# Tuning a nanobody against a DUF559 protein

The surface this nanobody covers is a stretch of β-strand flanked by helices, on a DUF559 domain-containing protein from Planctomycetia. It mixes hydrophobic side chains with acidic residues and arginines. Every structure and binding outcome here is computed, not measured.

Target sequence: MSTDQNPDALGHARQLRRNLTFPERLLWSRLRDRRLSGQKFVRQAPIGPFIVDFLCRQHSLVIELDGASHDNRGRRDMARQRQLEASGFRVIRFSNDDVLREMDTVLEAILKAVDGATA

Starting nanobody: QVQLQESGGGLVMTGGSLRLSCAVSGRTSSVGAMAWFRQAPGKEREFVSGMNWRSGSTYSADSVKDRFTISRDKTKNTVYLQMNSLKPEDTAVYYCAASKLSNIYTATSPGYYNYWGQGTQVTVSS

Backbone model:
Amino acid sequence: MSTDQNPDALGHARQLRRNLTFPERLLWSRLRDRRLSGQKFVRQAPIGPFIVDFLCRQHSLVIELDGASHDNRGRRDMARQRQLEASGFRVIRFSNDDVLREMDTVLEAILKAVDGATA
Amino acid sequence: QVQLQESGGGLVMTGGSLRLSCAVSGRTSSVGAMAWFRQAPGKEREFVSGMNWRSGSTYSADSVKDRFTISRDKTKNTVYLQMNSLKPEDTAVYYCAASKLSNIYTATSPGYYNYWGQGTQVTVSS
Repeated sequence: MSTDQNPDALGHARQLRRNLTFPERLLWSRLRDRRLSGQKFVRQAPIGPFIVDFLCRQHSLVIELDGASHDNRGRRDMARQRQLEASGFRVIRFSNDDVLREMDTVLEAILKAVDGATA
Repeated sequence: QVQLQESGGGLVMTGGSLRLSCAVSGRTSSVGAMAWFRQAPGKEREFVSGMNWRSGSTYSADSVKDRFTISRDKTKNTVYLQMNSLKPEDTAVYYCAASKLSNIYTATSPGYYNYWGQGTQVTVSS
């Protein structure tokens, strides 16, 4: 698409984003609109050949949920993470179960990663 | 709330084997993942092997993946580390750790883990 003015291209992009799983939507509801300590996150952000689940650009922090609806193979994800880290990003991953059962702990881990500390 | 007790460390010759055990007690229903870390003198604590406690899926550091196996006994609330083909560089204090979170693939940082044992010494001699 040569411009973002094309309604079909915009509608296609919205459709792709709306295919998020319920755990991804739940986590996004806590991250969007600077709701987590004022930090700006974007969803389904492109980084090189990858589209990551969530990204905080200011802190070069990538967040991924294992078992996303994209049929990713689990052990392949470690190679992807190493490539992202080689490009200067920190990657943290959670299971869908972590988001569904331990949301407060997930958010705490994200905030620690934003501060750059490994507590 | 969760308490961890390691055992099974000791002195072993190069090429030998040991099995470490970690007894888990307390509020075990809050455990999402278990892992083994190790710390050699003057070095940072490093990830060895981990397990998603609910699914049983495992992941091990590249340096040990062909030699060490993490496993569990659900009836004893115990996690094990079977260490084979031991080398002098495996000499370290080994720690059992637990997290409320279950993703083991990025849980190689000590900060991911909420609960820790006191450690058990493994010494591999020439």

Numbering runs sequentially along each chain, without an antibody scheme. At the start, CDR3 supplies most of the contacts, reaching target R93 and F94 on the strand and S95, D98 and E102 beyond it. To one side, binder Y59 in CDR2 rests on target M78, and framework residue D62 pairs with target R82. Each variant is built from and compared with the best design so far, which I call the reference.

## CDR3 along the strand and its flanks

With binder mutation S109T, predicted affinity stays about where it is, and the reference is kept. The serine has no stable contact with the target, and threonine only grazes target A119. The extra methyl group apparently finds little to do.

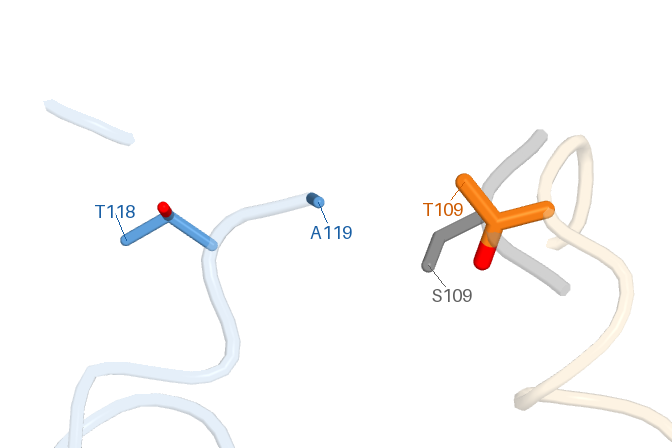
S109T beside target T118 and A119, with the old side chain gray, the new one orange and target residues blue. Only one of the repeated predictions is pictured each time, with dashes for its possible hydrogen bonds; only those that persist from model to model count as bonds in the text.

The L101E variant is predicted to bind the target worse. The leucine lies against target F94, D98 and T105, whereas the glutamate version cannot be placed reliably. A likely reason is that a carboxylate is costly to bury against an aromatic ring, especially with acidic D98 next door.

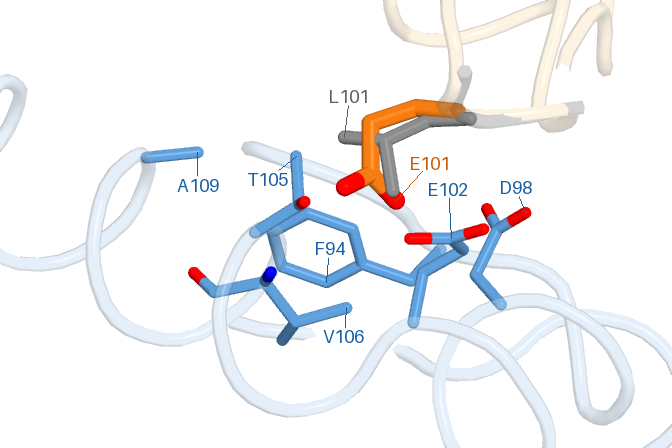
L101E laid onto the earlier design's pose, among target F94, D98, E102 and T105.

After N103D, the binder is expected to gain affinity over the reference. The asparagine hydrogen-bonds to target D66 and touches R93 and F94. Aspartate gives up the D66 and F94 contacts but forms a salt bridge with R93, which plausibly more than repays them. Elsewhere, binder T106 reaches target V91, and the backbone of binder G111 hydrogen-bonds to target K112. This variant becomes the reference.

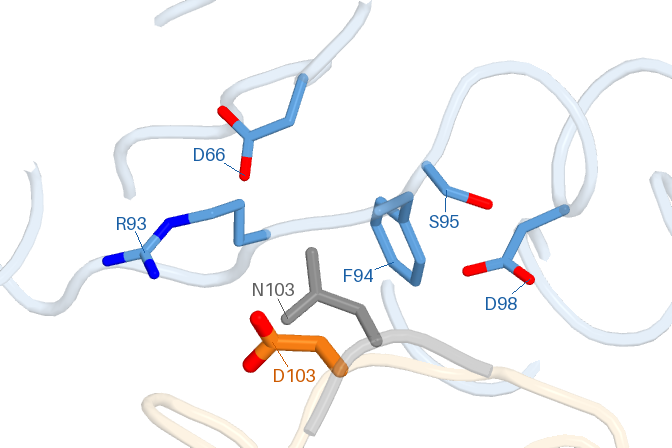
N103D with target D66, R93 and F94 nearby.

In terms of predicted binding, the S109N variant is severely impaired. The serine has no lasting target partner, yet with asparagine the complex has no dependable arrangement. The contacts don't explain this, particularly since threonine is tolerated here in the starting design.

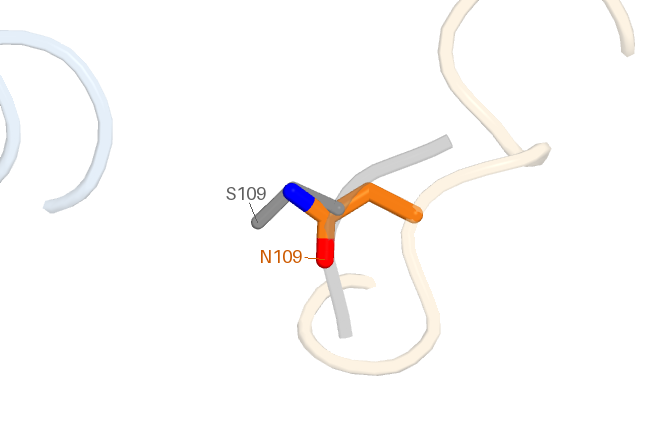
S109N, with no target residue close enough to be drawn.

With Y105D, affinity for the target is expected to fall sharply. In the reference, the tyrosine lies across target G74, M78 and R93, while the aspartate variant yields no trustworthy binding mode. A short, charged side chain probably cannot replace the ring's broad surface, even with an arginine nearby.

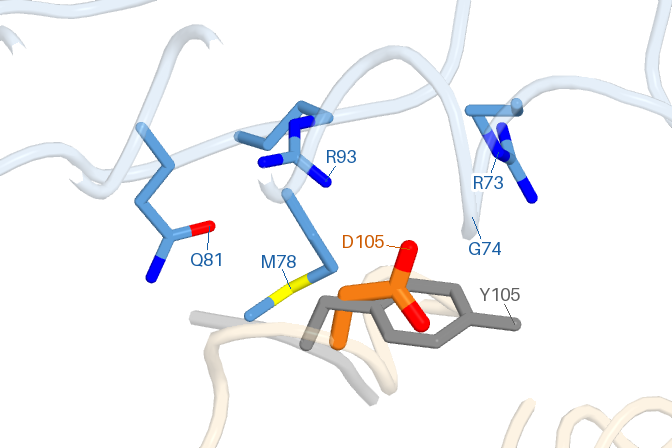
Y105D overlaid on the earlier design's pose, near target G74, M78 and R93.

The S102N variant binds the target far worse in the prediction. The serine hydrogen-bonds to target S95 and D98, and its backbone also bonds to D98. With asparagine, the binder's placement becomes uncertain. Both residues are polar, so I suspect geometry: the longer amide may not fit where a compact hydroxyl does.

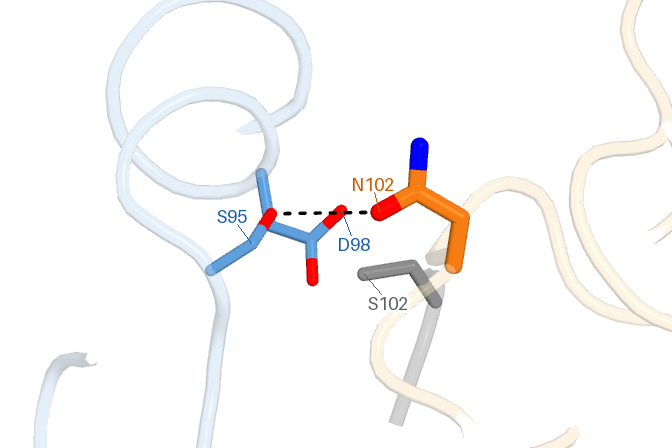
S102N next to target S95 and D98.

After K100R/D103G, the binder shows a large predicted gain over the reference. At binder position 100, lysine merely leans on target E102, whereas arginine forms a salt bridge with it. At 103, glycine gives up the aspartate's contact and salt bridge with target R93 and makes a backbone hydrogen bond to D98.

The binder also shifts on the target. Its L101 reaches target E102 and its I104 reaches target I92, while its Y105 loses packing against target M78 and its T106 leaves target V91 and I92. Binder K65 ends up near the like-charged target R82. Glycine may let the loop settle while arginine anchors it, but neither mutation is tested alone, so neither gets individual credit. Both are carried forward.

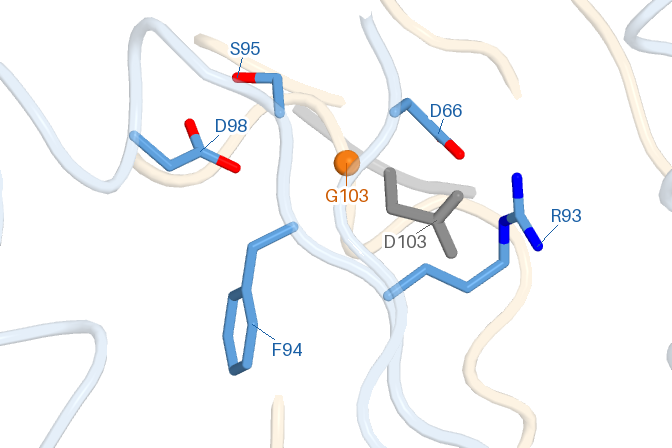
D103G among target D66, R93, S95 and D98.

## The target's C-terminal helix

Modelled binding improves in the Y112V variant. The tyrosine contacts target I92, A109 and T118 and hydrogen-bonds to T118. Valine instead sits on target A109 and A113, and binder Y59 gains a hydrogen bond to target E85, although binder I104 loses target F94. The alanines lie one helical turn apart, and a compact aliphatic side chain probably suits that shallow surface better than a ring. V112 joins the reference.

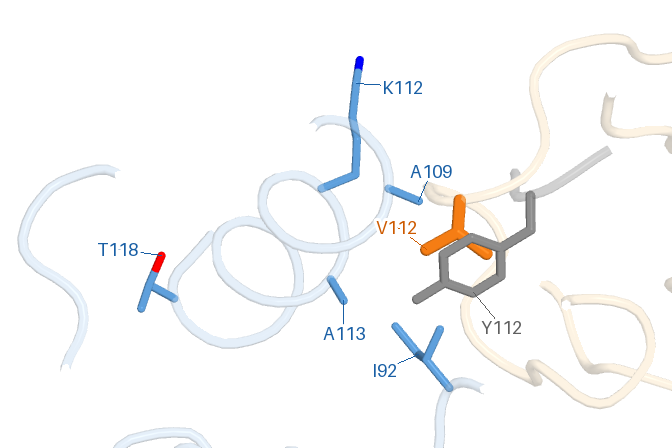
Y112V facing target I92, A109, A113 and T118.

## The CDR3 backbone around target R93

With G103L, computed affinity drops steeply. The glycine's backbone hydrogen bond to target D98 gives way to leucine contacts with D66, R93, F94 and S95. Meanwhile, binder I104 loses both its contact with target I92 and its backbone-to-backbone hydrogen bond with R93, and binder T106 comes off R93 too. The added bulk seems to wedge the loop away from the strand, so new contacts at one position come at the neighbors' expense.

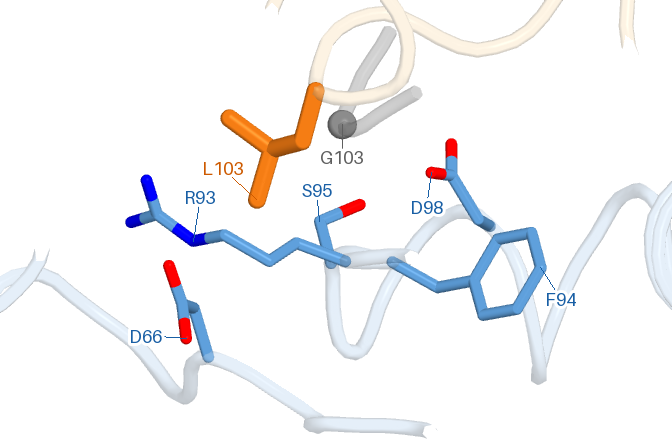
G103L with target D66, R93, F94 and S95.

The G103P variant is predicted to bind far worse. Where glycine bonds to target D98 through its backbone, proline leaves the complex without a reliable structure. Proline has no amide hydrogen to donate and restricts backbone angles, and either property could be at odds with this loop's shape.

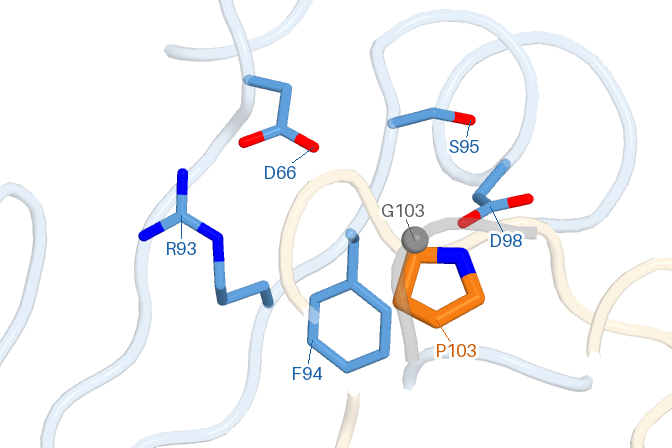
G103P placed on the earlier design's pose, near target R93, S95 and D98.

After T106I, the binder is expected to lose a great deal of affinity relative to the reference. The threonine touches target M78 and R93 and hydrogen-bonds to Q81 through both side chain and backbone. Isoleucine keeps only the backbone bond and the R93 contact. Binder Y59 also loses target R82 and E85, and binder I104 loses target I92. Both side chains are β-branched, which points to the missing hydroxyl, the extra bulk, or both.

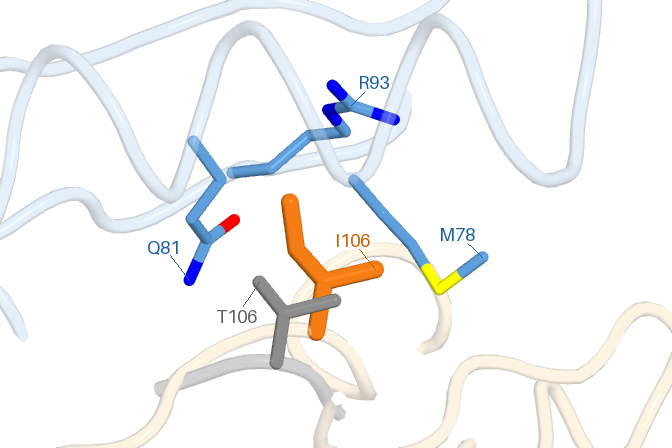
T106I beside target M78, Q81 and R93.

Predicted binding is heavily impaired in the R100H/I104Q variant. Histidine, shorter and mostly neutral, finds no stable partner in place of the arginine's salt bridge to target E102. Glutamine only brushes target R93, F94 and A109, without the isoleucine's packing against I92 or its backbone pairing with R93. Binder V112 also slips off target A109. Either mutation could be costly, and their shares can't be separated.

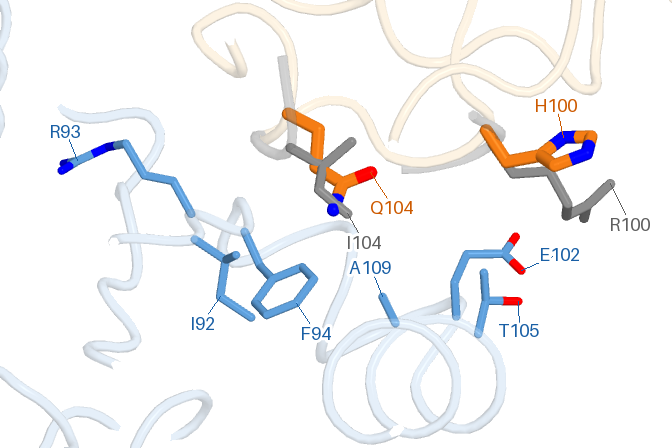
R100H/I104Q with target I92, R93, F94 and E102.

## CDR2 and CDR3 against the flanking helices

With Y59N/Y105F, affinity is expected to decrease. Binder Y59 spans target M78, Q81 and R82 and hydrogen-bonds to E85, while asparagine keeps only M78. At binder position 105, a marginal touch on M78 fades with phenylalanine, and elsewhere binder V112 picks up target I92. The lost coverage at 59 looks like the bigger structural change, though this pair doesn't isolate it.

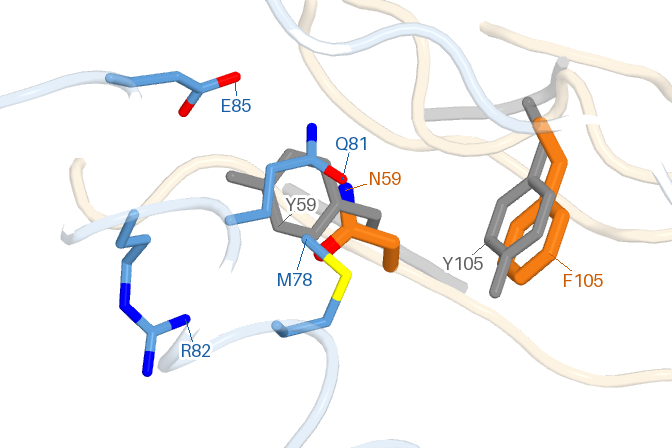
Y59N/Y105F near target M78, Q81, R82 and E85.

The S55D/V112F variant is modelled as the weaker binder beside the reference. Neither serine nor aspartate at binder position 55 holds a target contact. Phenylalanine keeps target A109 and A113 and adds I92 and T118, and binder I104 regains target F94, but binder Y59 loses target R82 and E85. This largely reverses the changes seen with Y112V, suggesting that a ring at 112 disturbs the CDR2 side of the interface. A contribution from S55D can't be excluded.

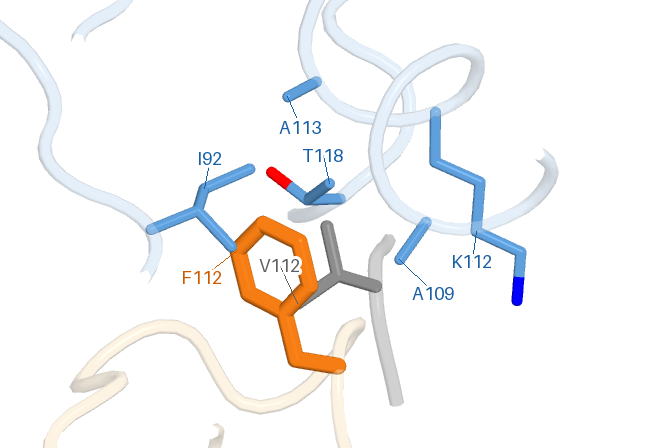
V112F facing target I92, A109, A113 and T118.

After L101I/S102D, the binder shows a computed loss in affinity. Isoleucine touches the same target residues as leucine (F94, D98, E102, T105 and V106), and binder I104 gains F94. Aspartate retains the hydrogen bond to target S95 and the backbone bond to D98, but replaces the serine's side-chain bond to D98 with a close approach of negative charges. That repulsion is a plausible cause, although the changed branching at 101 may matter too.

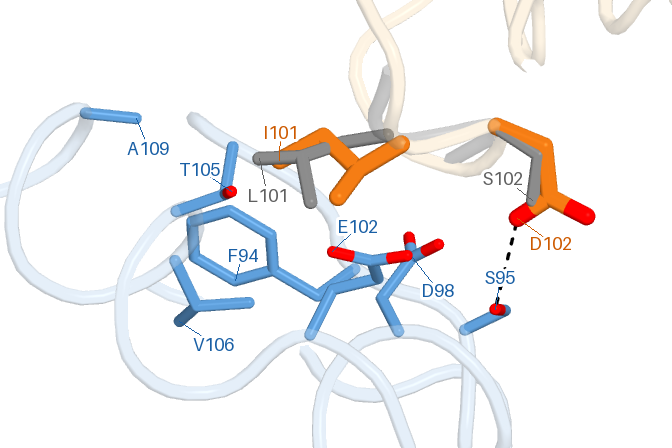
L101I/S102D among target F94, S95, D98 and E102.

Binding-wise, the Y59K variant is predicted to be impaired. Lysine keeps target M78 and turns the hydrogen bond with E85 into a salt bridge, but it no longer covers Q81 and R82. Binder S60 also loses its backbone hydrogen bond to target R82. As with asparagine at this position, the ring's coverage seems to be missed, and a charge pair apparently doesn't make up for it.

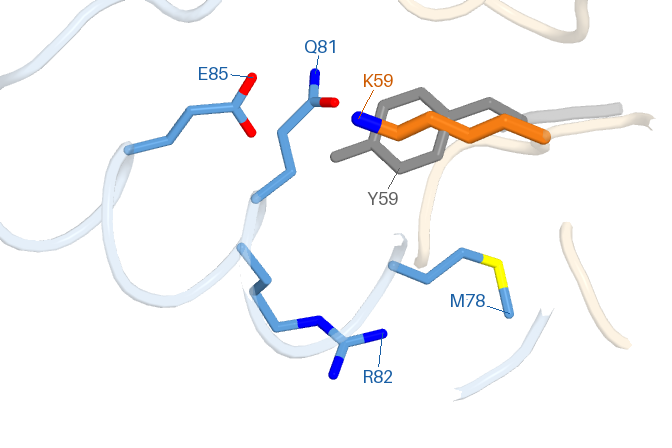
Y59K alongside target M78, Q81, R82 and E85.

With T106N, affinity is predicted to fall by a large margin. Asparagine keeps the side-chain and backbone hydrogen bonds to target Q81 and rests against Q81 and R93, but loses the threonine's contact with M78. Hydrogen bonding alone therefore seems insufficient. Isoleucine loses M78 as well, so threonine's compact pairing of methyl and hydroxyl may be what fits here.

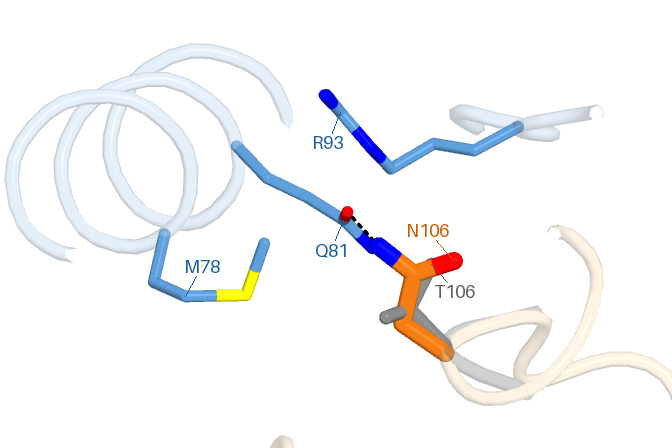
T106N with target M78, Q81 and R93.

## What this surface wants

The best design overall is the reference established by Y112V. It carries K100R/N103G/Y112V relative to the start, is predicted to bind far better, and has a confidently modelled interface.

Final nanobody: QVQLQESGGGLVMTGGSLRLSCAVSGRTSSVGAMAWFRQAPGKEREFVSGMNWRSGSTYSADSVKDRFTISRDKTKNTVYLQMNSLKPEDTAVYYCAASRLSGIYTATSPGVYNYWGQGTQVTVSS

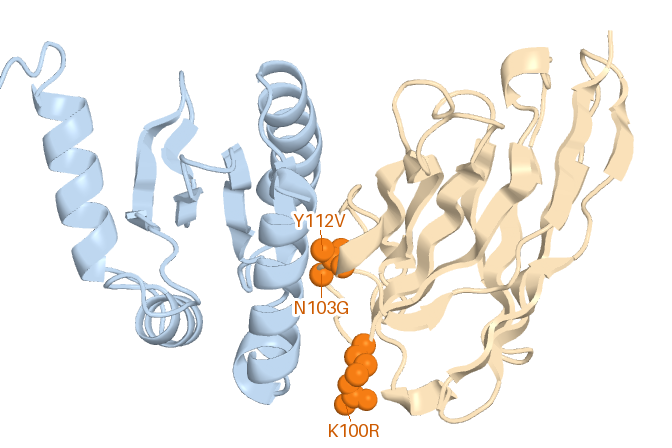
The final complex, with the target pale blue, the binder pale orange and side chains that differ from the start as orange spheres.

The predictions favor a CDR3 that lies close along the target's strand. Binder R100 supplies a long positive side chain for target E102, and binder L101 a hydrophobic one for the patch around target F94. Binder S102 offers a small hydroxyl to target S95 and D98, with glycine at 103 letting the backbone approach. Binder I104 covers target I92 and pairs its backbone with target R93, although the evidence on 100 and 104 comes only from paired mutations.

On the flanking helices, the predictions favor threonine at binder position 106 for target M78 and Q81, tyrosine at 59 for the face running from target M78 to E85, and a compact hydrophobe at 112 for target A109 and A113. Binder S60 and D62 add support at target R82.

They disfavor acidic residues at binder positions 101 and 105, and probably 102, along with asparagine at 102 or 109, leucine or proline at 103, larger replacements at 106, and aromatic rings at 112. An added contact or salt bridge is worth judging by what happens to the rest of the interface, since several variants gain one and still lose predicted affinity.